A proline near the end of the chain is the landmark of this site, offering a rigid, nonpolar ring in a loop that also carries two glycines. The target is an archaeal DUF1653 domain-containing protein, and the binder is an antibody Fv with VH and VL chains.

Target sequence: MEEIKRGIYRDYKGALYMVICVAKYSENLEELVVYKATIGDWNIWAKPKCKFLEEIAVNGKKVPRYKYDGPIPGSR

Starting Fv: VH: QVQLVQSGSELKKPGASVKVSCKASEYTFTDESMNWVKQAPGQGFEWMGWINTESGNPTYAQGFTGRFVFSLDTSVSTAYLQISSLKAEDTATYYCANMVLYAFAYWGQGTTVTVSS VL: DVVMTQTPPSLPVNPGEPASISCRSSQSLTDILGDTYLHWYLQKPGQSPQLLIYKASNGFSGVPDRFSGSGSGTDFTLKISWVEAEDVGVYFCSQSMQFPYTFGGGTKLEIK

A model of the two together, with the target as the first chain:
Amino acid sequence: MEEIKRGIYRDYKGALYMVICVAKYSENLEELVVYKATIGDWNIWAKPKCKFLEEIAVNGKKVPRYKYDGPIPGSR
Amino acid sequence: QVQLVQSGSELKKPGASVKVSCKASEYTFTDESMNWVKQAPGQGFEWMGWINTESGNPTYAQGFTGRFVFSLDTSVSTAYLQISSLKAEDTATYYCANMVLYAFAYWGQGTTVTVSS
Amino acid sequence: DVVMTQTPPSLPVNPGEPASISCRSSQSLTDILGDTYLHWYLQKPGQSPQLLIYKASNGFSGVPDRFSGSGSGTDFTLKISWVEAEDVGVYFCSQSMQFPYTFGGGTKLEIK
């Protein structure tokens, strides 16, 4: 299972998301990626780690649903 | 210590273009994103966005998605801000900046672009 | 956008006296892990900004101890325990929790 890097991710449409942390769901210990949209959305979301890391079909090609685009600016 | 050295100030006519450079030293250029910040005369700061120095992918704040282009030349550790179709409202001092610990820790000296007829 | 409101806009102070600058955000700058993304800068006349305080209360390298920051959530304060002539300039707060990153309107500190 790939380790989730904190930072900026892009979906195939170019939308940006900021991964804040990985949490455990207390009911079943499933790992959830906690993230938010970086522009125009102030909600904080959670998605199962396997769904965050999955590949999707776009124009007949499999691409990552979210592609890592580097650390959150200034996180170092 | 991180150093960001910007190109010299420019006087331009409306409709022209300008390209501001920001040369980085004393750190690995691709380890940190480069941010651009605008300060209009007598006003506060407006963050314009950043460019990922490893991938080259720019991100622009709303209001800077049209005539503004961020670019890089990693061989000389330099980031660029290009502004096309200059308007009087583009008159400002433009800073490049690195963020450390989520703050703008290091700033270039600023490049003043004056747009007048 | 997160609106950053600074008060006062102008602050005349005698040398050796304390100064206090307020910054208020339209939304909380404290995340679910307790980290606060509020920062303070000084722009001296004719210079680029310099970082003073990061994450509300941490002094940046080389910044004198007379500068201190406090606050959480939406209300923040920068204090100068005694003002020196070299402290003249415009002070800005900023937030880096939400895109777009935004700055306060500034507080001009002047020597009386």

All structures and outcomes here come from computation, and none has been confirmed by experiment. Residues are numbered sequentially along each chain, not by an antibody scheme. Binder residues are marked VH or VL, and unmarked ones belong to the target.

At the outset, VH faces the tail from Asp69 to Arg76, which includes that proline, Pro73, while VL meets Lys36, Thr38 and Trp42. Each step is compared with the template, the best design so far.

The first step, VH p.Pro58Val in CDR-H2, gives a poorer predicted binder. The proline only grazes Arg10, and the variant yields no reliable pose, so contacts cannot explain the loss.

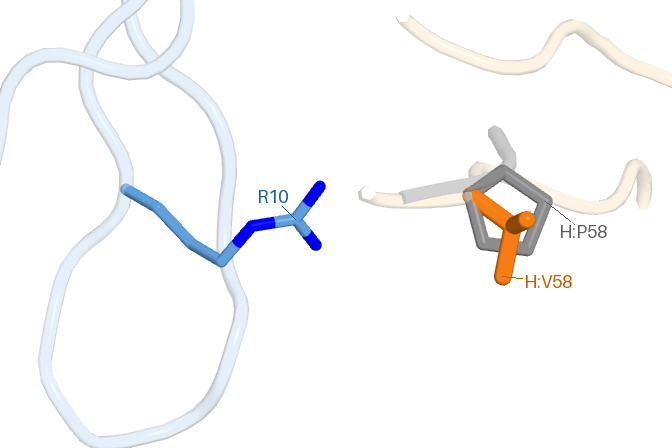
VH p.Pro58Val beside Arg10, with the old side chain in gray, the new one in orange and the target in blue. Throughout, dashed lines are the polar contacts of just the one model drawn; the text counts only contacts that most of the models share.

With VH p.Asn57Lys, the prediction is essentially unchanged. A hydrogen bond to Asp69 becomes a salt bridge, but the lysine also approaches the positive Arg10, and VH Asn52 loses its bond to the Asp69 backbone. These effects may cancel.

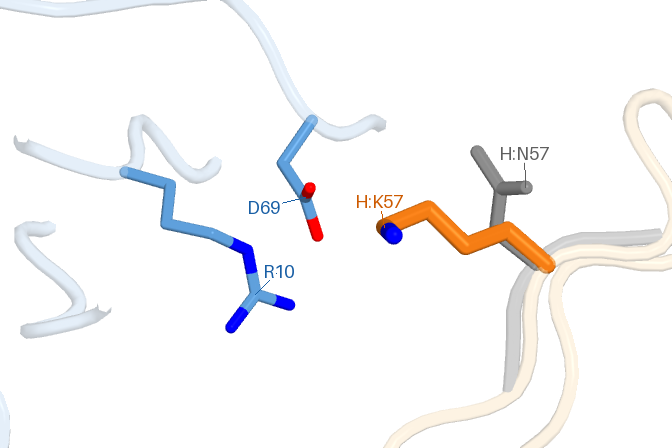
VH p.Asn57Lys with Arg10 and Asp69, the old binder laid onto the new pose.

VH p.Asn52Tyr strengthens the modelled interaction. Where asparagine bonds to the Asp69 backbone, tyrosine lies along Asp69, Gly70 and Pro71 and hydrogen-bonds to the backbone of the latter two. Glycine leaves the main chain accessible, which probably suits a flat ring with a polar tip. Although VH Asn57 loses its bond to Asp69, this design becomes the template.

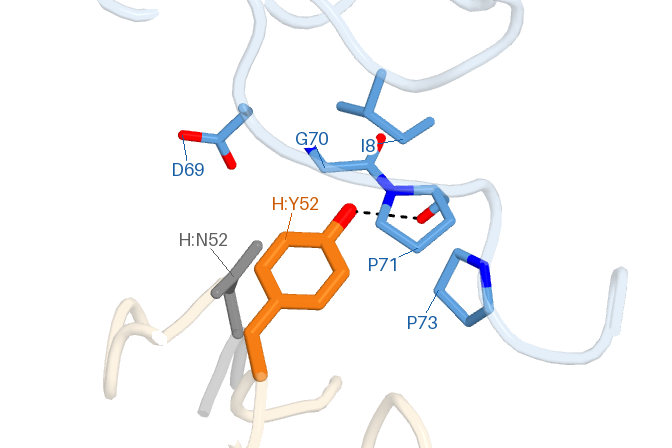
VH p.Asn52Tyr with Asp69, Gly70, Pro71 and Pro73.

In CDR-L3, VL p.Gln98Leu comes out about level. Glutamine rests against Trp42, whereas leucine merely brushes Thr38 and Gly40. The lost contact has no evident cost, and the template stands.

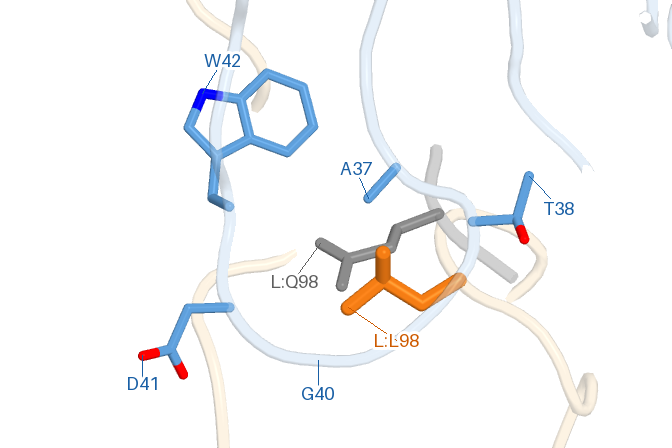
VL p.Gln98Leu near Thr38, Gly40 and Trp42.

VH p.Ser33Lys, in CDR-H1, falls far behind in the prediction. Serine sits at the edge of Pro73, and the lysine variant has no dependable pose. A long, charged side chain may find no room there.

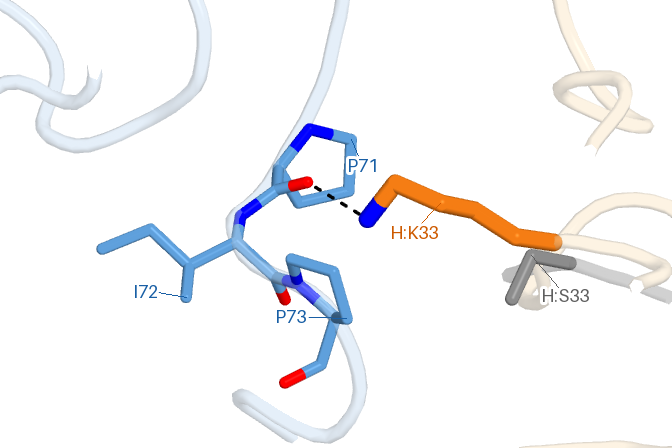
VH p.Ser33Lys beside Pro71, Ile72 and Pro73.

The step to VH p.Trp50Val makes a much poorer predicted binder. Tryptophan lies against Pro73, and aromatic faces pair well with proline rings. The variant cannot be placed with confidence, but valine is plausibly too short to supply that surface.

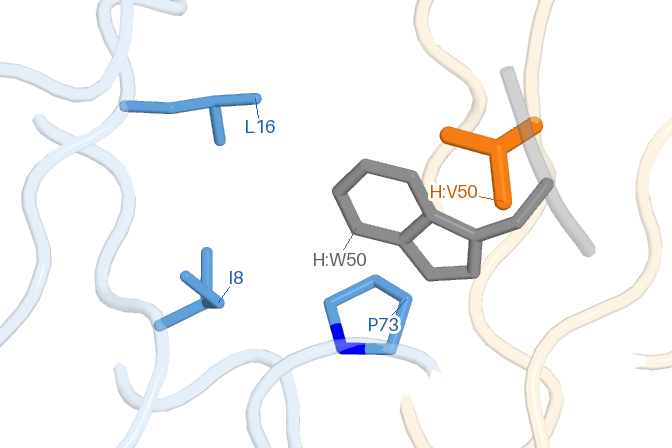
VH p.Trp50Val with Ile8, Leu16 and Pro73.

Combining VH p.Ser33Asp, VH p.Asn35Ile, VL p.Phe99Leu and VL p.Tyr101Arg greatly weakens the modelled interaction. In the template, VL Phe99 contacts Ile8, Met18, Thr38 and Pro73, VL Tyr101 bonds to the Pro73 backbone, and VH Ser33 skirts the same proline, while VH Asn35 has no stable contact. No credible pose emerges, and no single change can be blamed.

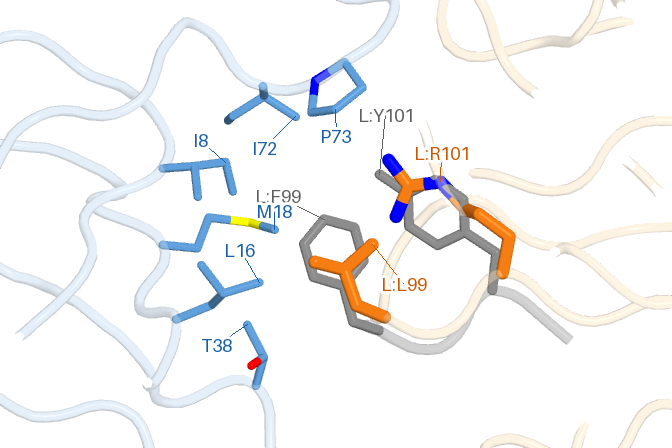
VL p.Phe99Leu and VL p.Tyr101Arg with Ile8, Met18, Thr38 and Pro73.

VL p.Phe99Asn comes out behind in the prediction. Asparagine touches Thr38 and Ile39 and makes a main-chain hydrogen bond with Thr38, but gives up Ile8, Met18 and Pro73. The polar bond apparently cannot repay the lost hydrophobic cover.

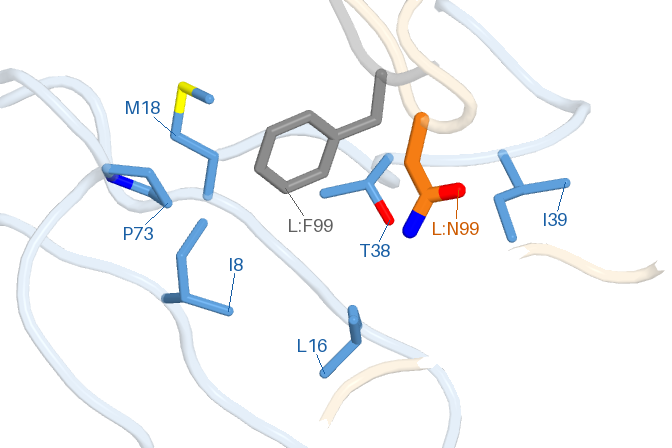
VL p.Phe99Asn among Ile8, Met18, Thr38, Ile39 and Pro73.

With VH p.Tyr52Phe, the modelled interaction gets weaker. The ring still lies along Asp69 to Pro71 and even reaches Ile8 and Pro73, but the bonds to the Gly70 and Pro71 backbone vanish. Since only a hydroxyl is removed, that group seems to matter in this template.

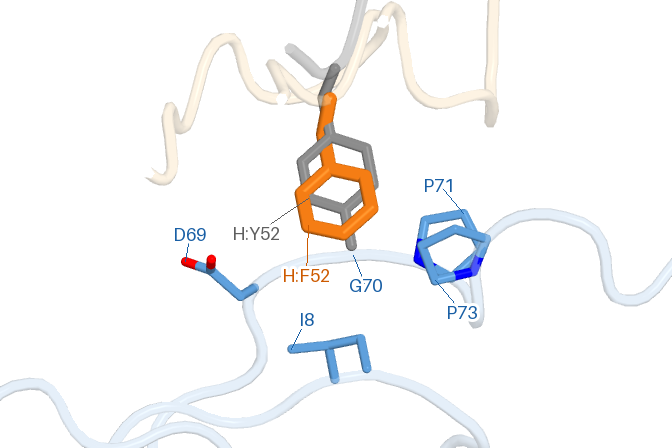
VH p.Tyr52Phe with Ile8, Asp69, Gly70, Pro71 and Pro73.

VL p.Gln27Trp, in CDR-L1, produces a better predicted binder. Both side chains contact Trp42, but an indole offers it a broader, less polar partner, which is a likely source of the gain. VL Gln98 also acquires a hydrogen bond to Lys36, while VH Tyr102 loses one to Arg6. The change is carried forward.

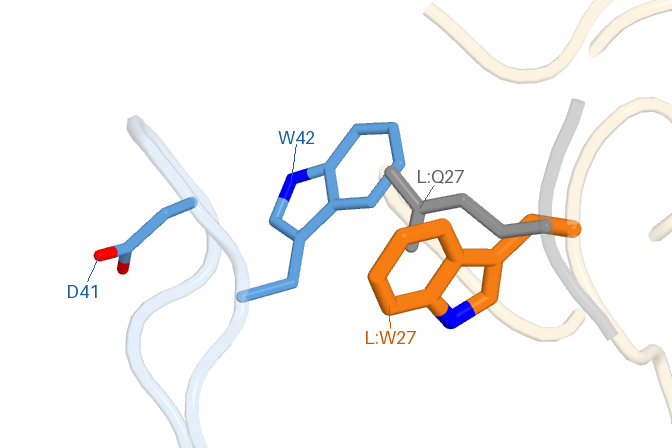
VL p.Gln27Trp beside Asp41 and Trp42.

VL p.Leu33Phe leaves the prediction much where it was. Leucine hardly reaches Arg6, and phenylalanine settles against Ile20 instead. The new contact brings no clear benefit, so the template keeps leucine.

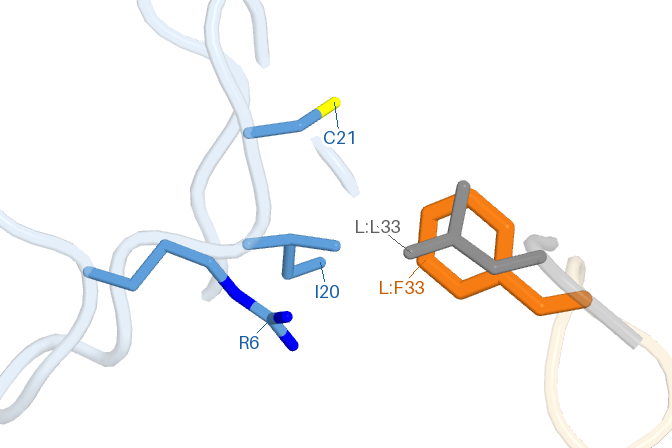
VL p.Leu33Phe near Arg6, Ile20 and Cys21.

VH p.Trp50Tyr comes out ahead in the prediction and becomes the template. Tyrosine keeps the contact with Pro73, while VH Thr59 gains one with Leu16 and VL Phe99 loses Met18. Taken with the valine result, this suggests that the position needs an aromatic face, and that a smaller one may let its neighbours settle better.

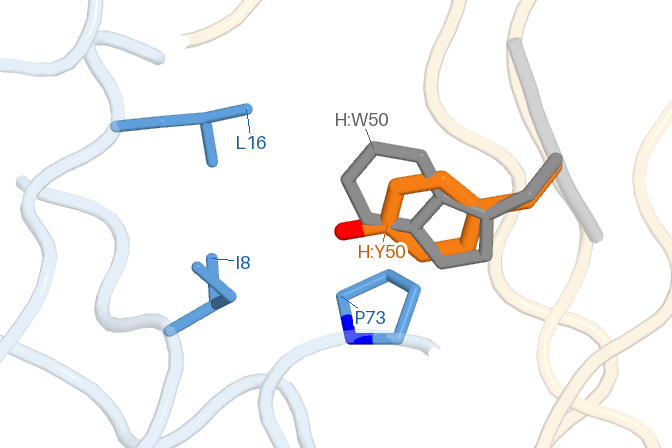
VH p.Trp50Tyr with Ile8, Leu16 and Pro73.

The next step joins VH p.Pro58Val, VH p.Thr59Val, VH p.Leu101Glu and VL p.Leu33Phe, and the modelled interaction gets stronger. The VH Val58 backbone now bonds to Arg10, in place of the bond from VH Thr59, and VH Val59 keeps the Leu16 contact. VH Glu101 retains leucine's main-chain bond with Gly74, and VL Phe33 covers Ile20 and Cys21. Nearby, VH Asn57 regains Asp69, while VH Tyr52 loses its bond to Gly70.

All four changes enter the template, and none can claim the credit alone. On earlier templates VH p.Pro58Val was unfavorable and VL p.Leu33Phe neutral, so the effect of a change may depend on its surroundings.

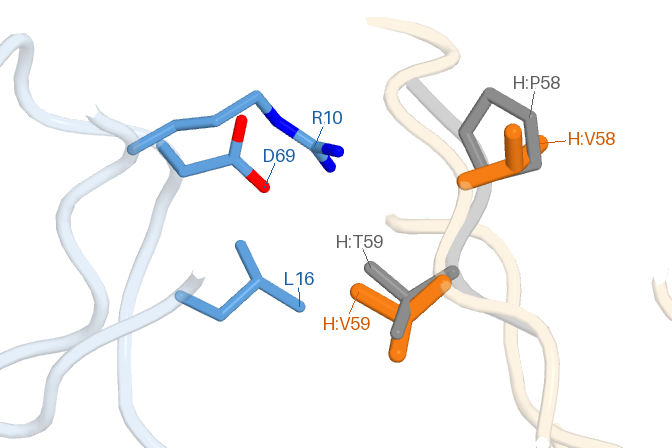
VH p.Thr59Val and VH p.Pro58Val with Arg10, Leu16 and Asp69.

Together, VH p.Asp31Glu, VH p.Tyr102Arg, VL p.Phe99Leu and VL p.Tyr101Asn make a poorer predicted binder. VH Arg102 preserves tyrosine's contacts with Ile72, Gly74 and Ser75. However, VH Glu31 loses the salt bridge to Arg76, VL Leu99 leaves Ile8 and Pro73, and VL Asn101 also lets go of Pro73. Any of these losses could contribute.

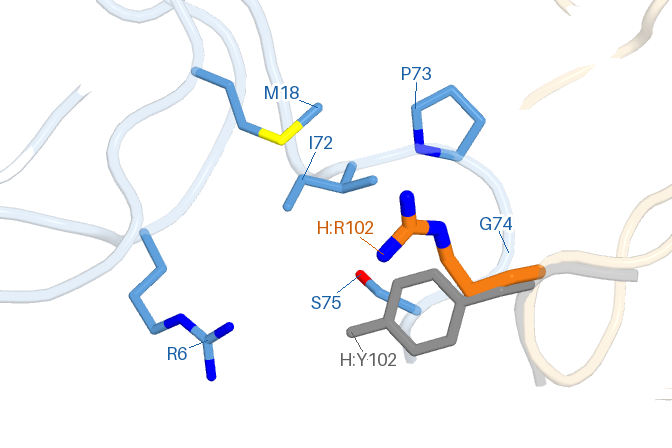
VH p.Tyr102Arg with Ile72, Pro73, Gly74 and Ser75.

On its own, VL p.Phe99Leu also comes out behind in the prediction. Leucine holds Thr38 but reaches neither Ile8 nor Pro73, so hydrophobic character alone appears insufficient. This change could account for much of the preceding step's loss.

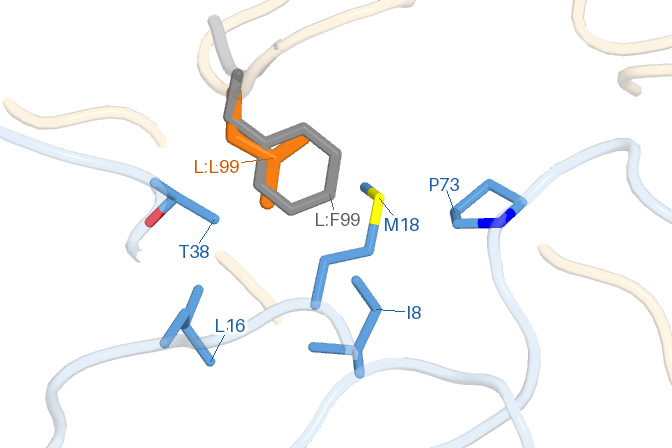
VL p.Phe99Leu among Ile8, Thr38 and Pro73.

The modelled interaction weakens with VL p.Phe99His. Like asparagine, histidine makes a main-chain bond with Thr38 and misses Ile8 and Pro73, and the salt bridge from VH Asp31 to Arg76 also disappears. A smaller, more polar ring seems unable to span this patch.

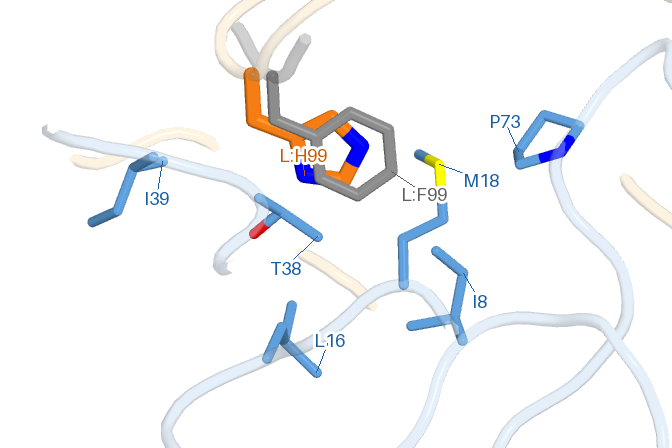
VL p.Phe99His with Ile8, Thr38 and Pro73.

VL p.Met97Leu makes no appreciable difference to the prediction, and methionine stays. Both residues bond to Lys36 through their backbone, which probably explains the tolerance.

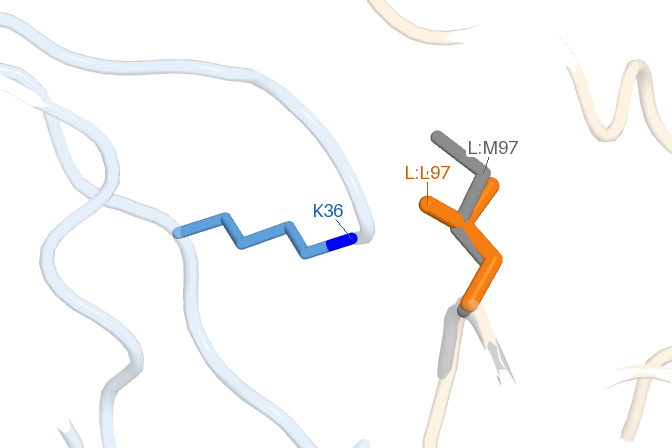
VL p.Met97Leu beside Lys36.

The set of VH p.Asp31Gln, VH p.Met99Asn, VH p.Glu101Tyr and VL p.Gln98Thr is a poorer predicted binder. VH Asn99 still touches Pro73 and VH Tyr101 still bonds to Gly74, but neutral VH Gln31 cannot keep the Arg76 salt bridge. The shorter VL Thr98 retains Trp42 and the Thr38 backbone while losing bonds to Lys36 and Ala37. VL Phe99 and VL Tyr101 also slip off Pro73. The cost cannot be divided among the changes.

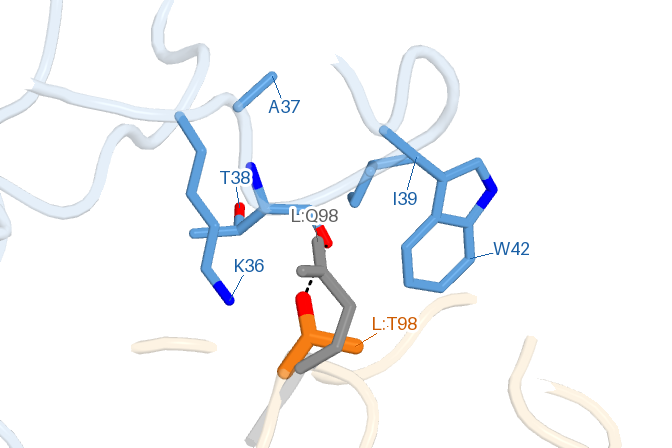
VL p.Gln98Thr with Lys36, Ala37, Thr38 and Trp42.

The best design is therefore the template carrying VH Tyr50, Tyr52, Val58, Val59 and Glu101 with VL Trp27 and Phe33. It is a far better predicted binder than the starting Fv, and its interface is modelled with confidence.

Final Fv: VH: QVQLVQSGSELKKPGASVKVSCKASEYTFTDESMNWVKQAPGQGFEWMGYIYTESGNVVYAQGFTGRFVFSLDTSVSTAYLQISSLKAEDTATYYCANMVEYAFAYWGQGTTVTVSS VL: DVVMTQTPPSLPVNPGEPASISCRSSWSLTDIFGDTYLHWYLQKPGQSPQLLIYKASNGFSGVPDRFSGSGSGTDFTLKISWVEAEDVGVYFCSQSMQFPYTFGGGTKLEIK

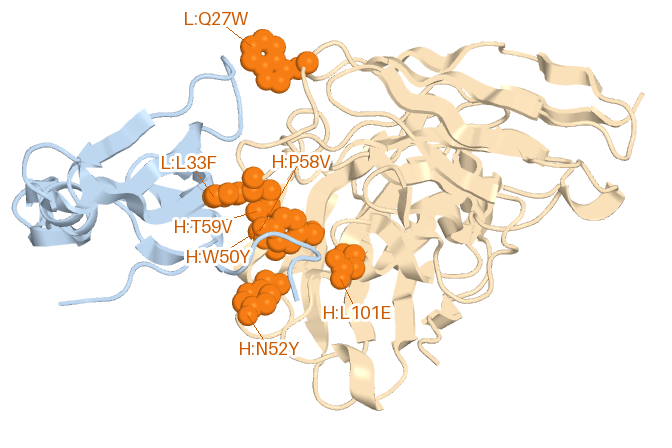
The whole final complex, with the target in pale blue, the binder in pale orange and the side chains that differ from the start as orange spheres.

The predictions favor a binder that surrounds Pro73 with aromatic rings. Tyrosine is preferred at VH 50, and phenylalanine at VL 99, where it links Pro73 to Ile8 and Thr38; VL Tyr101 adds a further ring, though it is never changed alone. Tyrosine is also preferred at VH 52, along Gly70 and Pro71, although its hydrogen bonds do not persist in the final model. Trp42 is best met by tryptophan at VL 27.

Around these rings, the favored design keeps main-chain bonds to Arg10, Lys36 and Gly74, with VH Asp31 facing Arg76, VH Asn57 facing Asp69 and VL Gln98 bonding to Lys36 through Thr38. Lysine at VH 57 and leucine at VL 97 or 98 are tolerated where tried, but bring no predicted gain. The predictions argue against smaller or more polar residues at VL 99, phenylalanine at VH 52 and, most strongly, valine at VH 50 or lysine in place of the small VH Ser33 beside Pro73.